# Redesigning a minibinder against a DUF4240 protein

The starting design is a 67-residue helical minibinder that lays its second and third helices against a mostly helical patch of a DUF4240 domain-containing protein from Pasteurellaceae. All structures and binding outcomes here are computed predictions, not experimental measurements.

Target sequence: MWSIYKEDHSDLNFAIGCLYCDAINMDEFKSWIEMVVLNLKSEDIPMYIYDLLDFDGELYHISKLIGFDIINDLSESEEYSIYGIAYLRNNPIYECPIGKDKAIMVLDSNREVLERFKRFFPFVDIKFPR

Starting design: SELEEEIAEAEEAIEEFRERHGRANEVLQRVAERYLDGALSGPSEEDRRRGLEIFQALFERLVELNQ

Here is the predicted structure of the unmutated complex.
Amino acid sequence: MWSIYKEDHSDLNFAIGCLYCDAINMDEFKSWIEMVVLNLKSEDIPMYIYDLLDFDGELYHISKLIGFDIINDLSESEEYSIYGIAYLRNNPIYECPIGKDKAIMVLDSNREVLERFKRFFPFVDIKFPR
Amino acid sequence: SELEEEIAEAEEAIEEFRERHGRANEVLQRVAERYLDGALSGPSEEDRRRGLEIFQALFERLVELNQ
């Protein structure tokens, strides 16, 4: 079950947060959307989910496709943890408020964020360094 | 007249419904066709199988939309 609805969309916000923090790319985001389509009954899937599969524009346009305001329920430490994941993946990061060592240290303190990330993106290979 | 205004509002309502329904169909058909193309030409059996599975889910939604 995924929280992807106007009244309850914390999972959508997490996936978008991963995209904005460069922990995943657009193809990987769409792979998560594919999982949503496969995991839910068609009647339980909001139409915007299919619009996201069709989307080929700039990242800042995504909010218009969704059709409701997204409430960011991620804390600062959770966002820093997501940047830590981006660093572990060696992704190019557009703008990050903290350096690599701190981001990874914050992630280590918030291992539940890594567990959540792996649940959303099981097709991504990621290992926490020793 | 009052009746003429009510008829105009009804005409607008059904046209708006048709447009929304048509846009949903267009998106679903376009996306489903793309995944079917992937099922036909994907580089591995795994990729082709996944494309087919997603196509089938999208097609199911498309059928439901047009019931």
């Amino acid at each position: 079950m995924w929280s992807i609805y106007k009244e309850d969309h914390s999972d959508l916000n997490f996936a978008i947060g991963c995209l904005y923090c460069d922990a995943i790319n657009m193809d990987e985001f769409k792979s998560w959307i594919e999982m949503v389509v496969l995991n839910l009954k068609s009647e339980d899937i909001p139409m915007y989910i299919y619009d996201l599969l069709d989307f080929d524009g700039e990242l800042y346009h995504i909010s218009k496709l969704i059709g409701f305001d997204i409430i960011n329920d991620l804390s600062e430490s959770e966002e820093y943890s997501i940047y830590g994941i981006a660093y572990l993946r060696n992704n190019p990061i557009y703008e990050c408020p903290i350096g690599k060592d701190k981001a990874i240290m914050v992630l280590d303190s918030n291992r539940e964020v890594l567990e959540r990330f792996k649940r959303f993106f099981p097709f991504v290979d990621i290992k926490f360094p020793r | 007249s009052e009746l003429e205004e009510e008829i105009a509002e009804a005409e607008e309502a059904i046209e708006e419904f048709r447009e929304r329904h048509g846009r949903a169909n267009e998106v679903l058909q376009r996306v489903a066709e793309r995944y079917l193309d992937g099922a036909l030409s994907g580089p591995s059996e795994e990729d082709r199988r996944r494309g087919l599975e997603i196509f089938q889910a999208l097609f199911e939604r498309l059928v439901e939309l047009n019931q």

Along binder helix 2, Val27, Leu28 and Val31 cover target Met47, Tyr50, Leu53 and Asp54. Binder Arg30 and Arg34 form salt bridges with that aspartate, while binder Tyr35 hydrogen-bonds to target Glu34. On helix 3, binder Arg50 pairs with the same glutamate, Ile54 rests against target Glu34 and Leu38, and binder Leu58 meets target Tyr50. Binder Arg61 and Glu64 hydrogen-bond to target Ser42. This design is the first lead.

## 1. L28I/I54L/R61Q

L28I/I54L/R61Q leaves computed binding about the same, so the lead stands. The isomer swaps preserve packing, binder residue 28 against target Met47 and Tyr50, and residue 54 against target Glu34 and Leu38. Binder Gln61 loses arginine's hydrogen bond to the target Ile45 backbone, but keeps the one to Ser42 and adds one to target Tyr50.

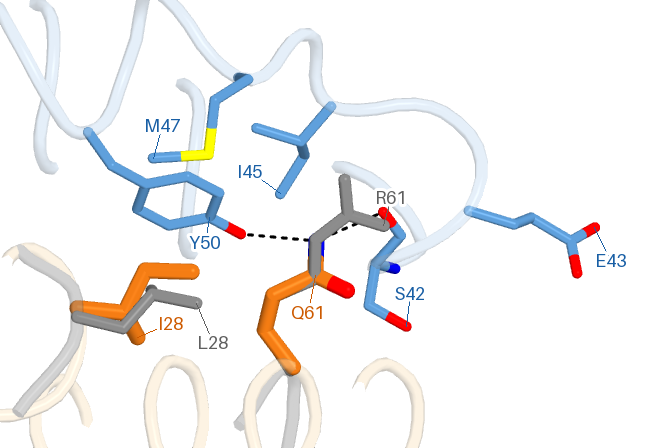
R61Q and L28I, with old side chains gray and new ones orange, beside target Ser42, Ile45, Met47 and Tyr50 in blue. Throughout, dashed lines are the polar contacts of just the one model drawn; only those that persist from model to model count as bonds in the text.

## 2. I7V/R61Q

With I7V/R61Q, computed binding goes down sharply. Binder position 7, in helix 1, has no stable target contact. This time binder Gln61 merely rests against target Tyr50, and the missing backbone hydrogen bonds may contribute to the loss.

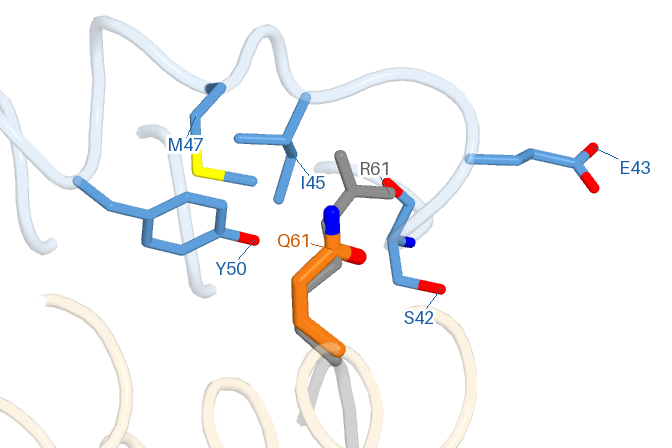
R61Q near target Ser42, Ile45 and Tyr50.

## 3. D37A/R61Q

D37A/R61Q is expected to hurt badly. Binder position 37 lies off the interface, while Gln61 hydrogen-bonds to target Tyr50 but not to the target backbone. Since mutant 1 tolerates glutamine, the accompanying mutations probably matter too.

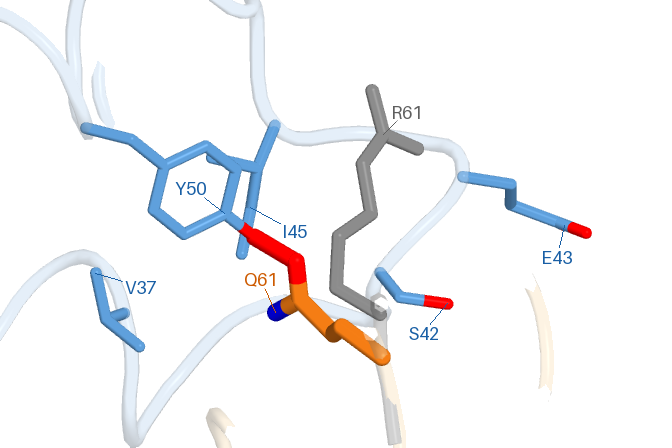
R61Q among target Val37, Ser42, Ile45 and Tyr50.

## 4. V31W/E53I/E60T

Computed binding falls steeply for V31W/E53I/E60T, and no reliable bound arrangement emerges. The replaced binder glutamates only graze the target, whereas Val31 fits against target Leu53 and Asp54. Tryptophan may be too bulky there, although its effect is not isolated.

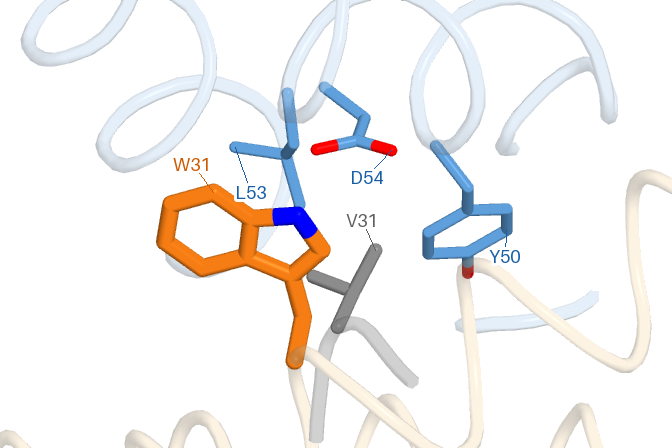
V31W beside target Tyr50, Leu53 and Asp54.

## 5. E4D/I54L

With E4D/I54L, computed binding goes up, and this mutant becomes the current lead. Binder Asp4 makes no lasting target contact, and Leu54 covers target Glu34 and Leu38 as isoleucine did. Binder Glu60 replaces Arg61 in packing against target Ser42. These small differences do not clearly explain the gain.

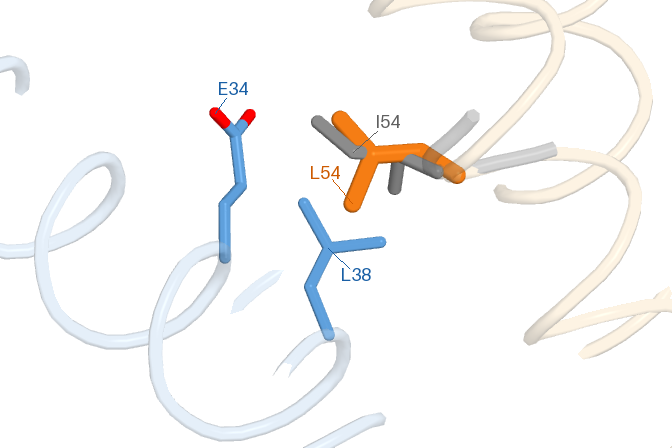
I54L beside target Glu34 and Leu38.

## 6. Y35H/R61L

Y35H/R61L sends computed binding far below that of the current lead. Binder His35 still hydrogen-bonds to target Glu34. Binder Leu61 touches target Val37, Ser42 and Ile45, but its hydrocarbon side chain cannot supply arginine's hydrogen bonds, which may be why the binder shifts.

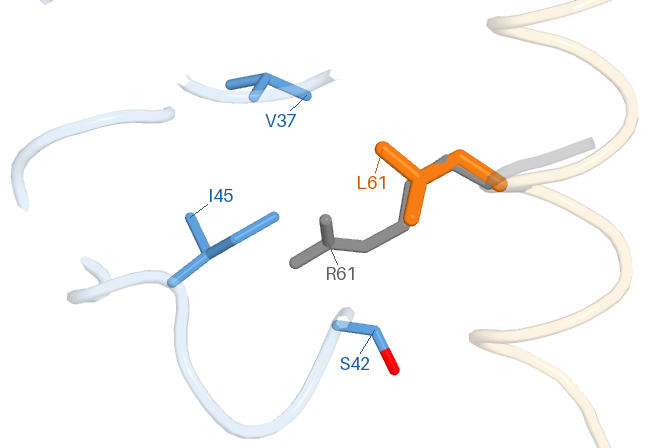
R61L near target Val37, Ser42 and Ile45, with the old binder superimposed on the new pose.

## 7. L28K/Y35I/E53K

L28K/Y35I/E53K is expected to hurt greatly, and the binder cannot be placed with confidence. Lysine brings a charge where binder Leu28 lay against target Met47 and Tyr50, and binder Ile35 has no hydroxyl for target Glu34. Either could matter, as could the charge reversal at peripheral binder position 53.

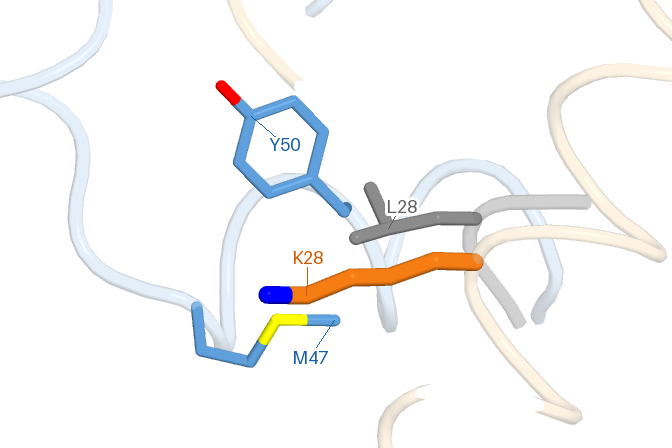
L28K near target Met47 and Tyr50, with the mutant superimposed on the earlier pose.

## 8. V31I/L54I/L65A

Computed binding drops heavily with V31I/L54I/L65A. Both new isoleucines keep their predecessors' target partners, and binder position 65 has no stable contact before or after. Binder Ala24 and Val27 lose touch with target Met47, but the contacts offer no firm explanation for so large a drop.

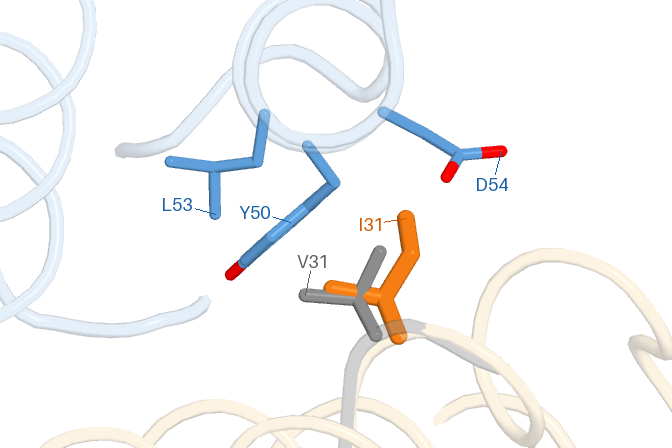
V31I beside target Tyr50, Leu53 and Asp54.

## 9. E53L/L54R

E53L/L54R lowers computed binding severely. Binder Leu53 makes no lasting contact, while Arg54 trades packing against target Glu34 and Leu38 for a salt bridge to Glu34, and the binder moves. An added charge pair seems a poor substitute for nonpolar packing here.

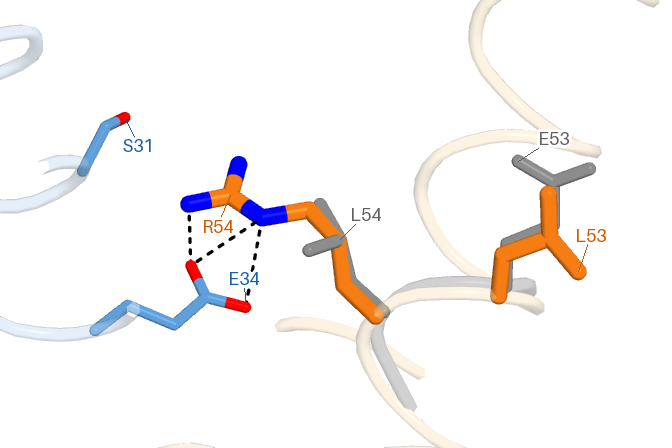
L54R and E53L near target Ser31 and Glu34, with the old binder overlaid on the new pose.

## 10. R30P/E64R

For R30P/E64R, computed binding goes far down. Binder Pro30 gives up the salt bridge to target Asp54 and, lacking a backbone amide hydrogen, may distort helix 2. Binder Arg64 only brushes target Ser42 and Glu43, losing glutamate's hydrogen bond to the serine.

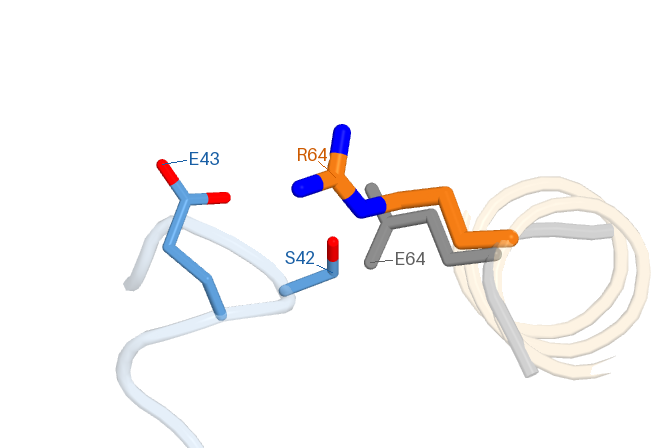
E64R beside target Ser42 and Glu43.

## 11. R30Y/Y35N

R30Y/Y35N is expected to hurt severely. The binder repositions, with its Tyr30 against target Leu38 and its Asn35 hydrogen-bonded to target Ser42. The original links to target Asp54 and Glu34 are gone, suggesting that they help orient helix 2.

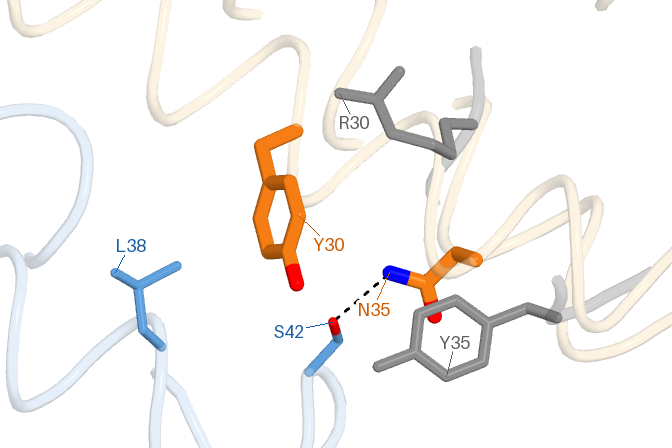
Y35N and R30Y near target Leu38 and Ser42, with the old binder overlaid on the new pose.

## 12. L28M/R30K/E64W

L28M/R30K/E64W brings a large fall in computed binding. Binder Lys30 preserves the salt bridge to target Asp54. However, binder Met28 reaches target Tyr50 without Met47, and binder Trp64 loses the hydrogen bond to target Ser42 with no stable contact in return.

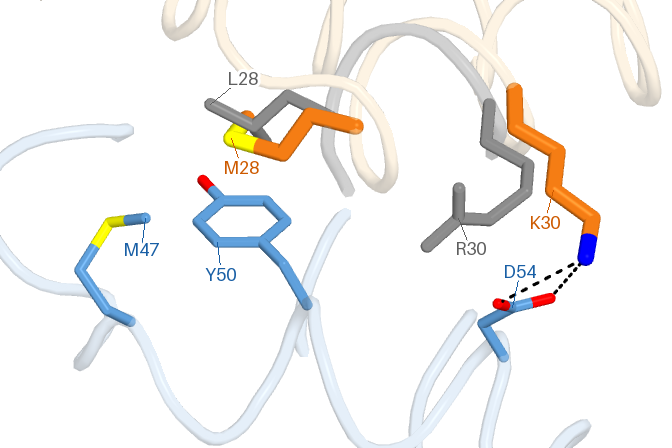
L28M and R30K beside target Met47, Tyr50 and Asp54.

## 13. R30K/E64R

With R30K/E64R, computed binding goes down, though less than in mutant 10. These mutants differ only at binder position 30, so lysine outperforms proline, plausibly because it suits a helix and pairs with target Asp54. The remaining deficit may reflect binder Arg64's missing hydrogen bond to target Ser42.

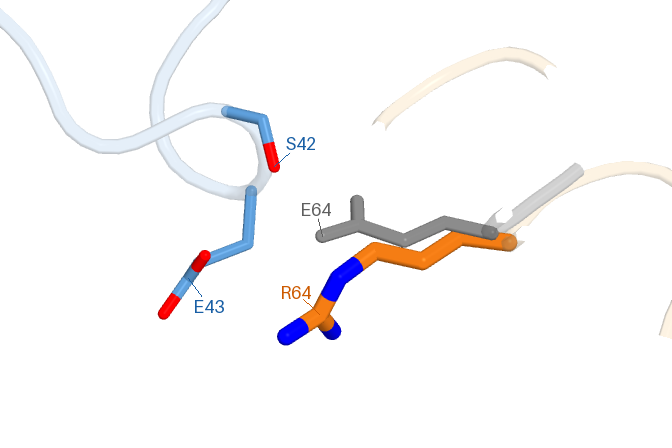
E64R near target Ser42 and Glu43.

## 14. E53P/L58P

Computed binding plunges with E53P/L58P, leaving no dependable model of the complex. Binder Glu53 only skimmed target Leu38, but binder Leu58 lay against target Tyr50. Besides removing that leucine, the prolines probably disrupt helix 3.

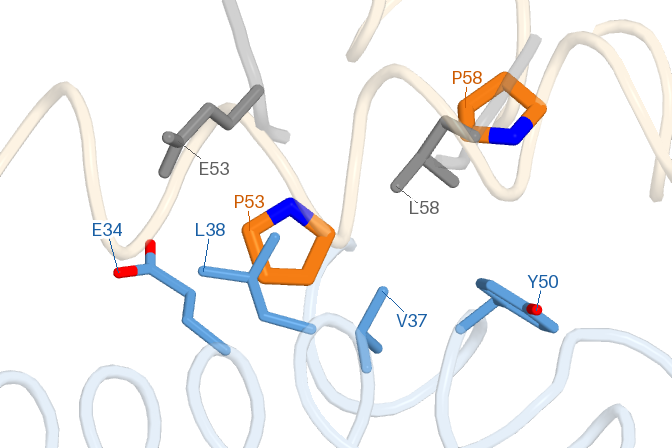
L58P and E53P near target Glu34, Leu38 and Tyr50, with the mutant overlaid on the earlier pose.

## 15. Y35H/E64H

Y35H/E64H is expected to hurt a great deal. Binder His35 retains a hydrogen bond to target Glu34, but binder His64 scarcely reaches target Ser42, and the pose changes. As in mutant 6, keeping the Glu34 bond does not suffice to hold the binder in place.

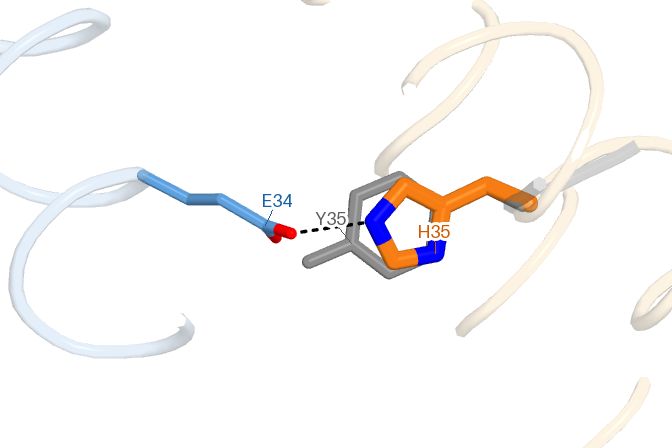
Y35H beside target Glu34, with the old binder superimposed on the new pose.

## 16. E33L/R50Y/G51A

E33L/R50Y/G51A raises computed binding, and these mutations join E4D/I54L in the current lead. Binder Tyr50 replaces arginine's salt bridge to target Glu34 with a hydrogen bond and packs against target Glu34 and Leu38. Binder Leu54 now also reaches target Val37, and binder Leu65 meets target Met47.

Binder Leu33 and Ala51 make no stable target contact, though alanine favors a helix more than glycine does. Broader packing and a steadier helix could both contribute. Binder Ala24 and Val27 release target Met47, so those contacts appear dispensable.

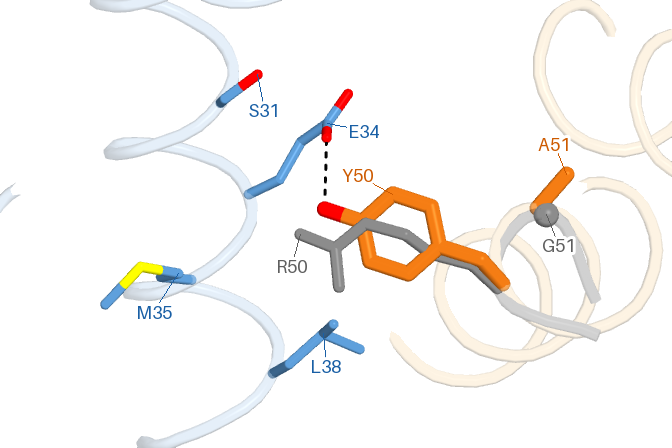
R50Y and G51A near target Ser31, Glu34, Met35 and Leu38.

## 17. L28I/R34H/L58Y

Against the current lead, L28I/R34H/L58Y cuts computed binding drastically and yields no trustworthy pose. Short, mostly neutral histidine is unlikely to reproduce binder Arg34's bonds to target Asp54 and the Leu53 backbone. Both binder leucines that touched target Tyr50 also change, so the cause remains uncertain.

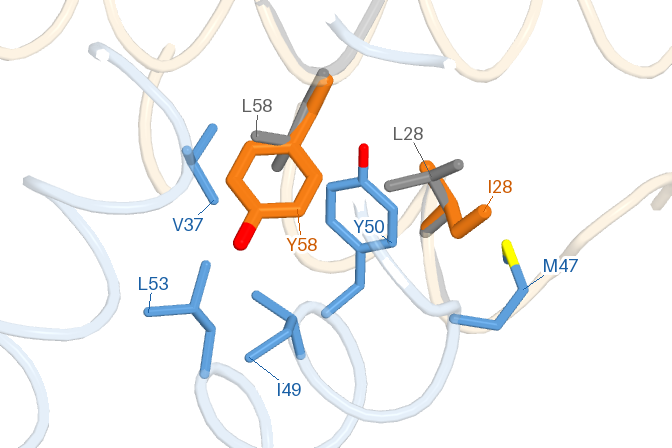
L58Y and L28I near target Met47, Tyr50 and Leu53, with the mutant superimposed on the earlier pose.

## 18. V31Y/E53V

Computed binding goes down sharply for V31Y/E53V. Binder Val53 stays marginal, while Tyr31 leaves target Leu53 and lies against target Tyr50, Asp51 and Asp54. Binder Tyr50 also loses its contact with target Leu38. Together with mutant 4, this suggests that aromatic rings fit binder position 31 poorly, although both mutants also replace binder Glu53.

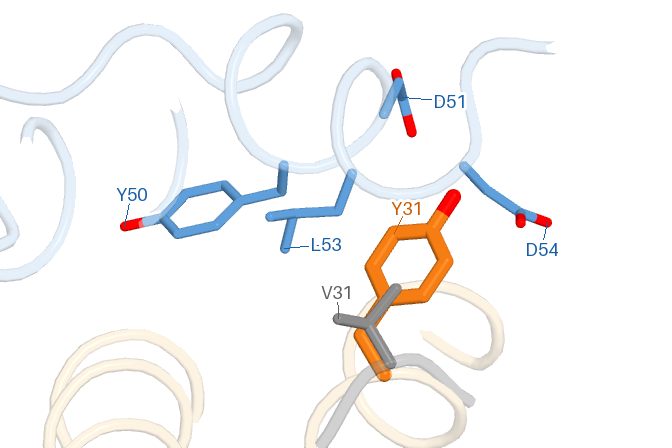
V31Y among target Tyr50, Asp51, Leu53 and Asp54.

## The final design

The best design is mutant 16, which carries E4D/E33L/R50Y/G51A/I54L. Its computed binding is far above that of the starting design, and its interface is predicted with confidence.

Final sequence: SELDEEIAEAEEAIEEFRERHGRANEVLQRVALRYLDGALSGPSEEDRRYALELFQALFERLVELNQ

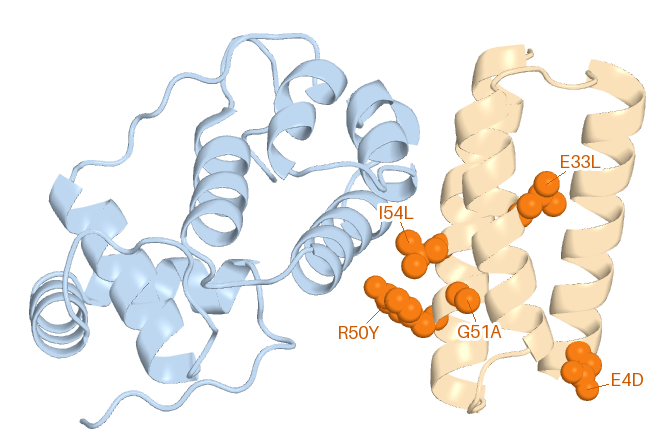
The final complex, with the target pale blue, the binder pale orange and side chains that differ from the start as orange spheres.

## What this target wants from a binder

The predictions favor nonpolar packing bordered by polar anchors. On binder helix 2, that means arginines at 30 and 34 for target Asp54, leucine at 28 for target Tyr50, compact valine at 31 for target Leu53, and tyrosine at 35 for target Glu34.

On binder helix 3, they favor Tyr50 and Leu54, accompanied by Ala51, over the target's Glu34, Val37 and Leu38 patch. Binder Leu58 and Arg61 cover target Tyr50, and binder Glu64 supplies a hydrogen bond to target Ser42 that no tested replacement keeps.

The predictions disfavor designs with prolines in the contact helices, aromatics at binder position 31, positive charges at 28 or 54, or replacements for Tyr35 and Glu64. Because every mutant combines mutations, most of these single-position preferences remain inferences.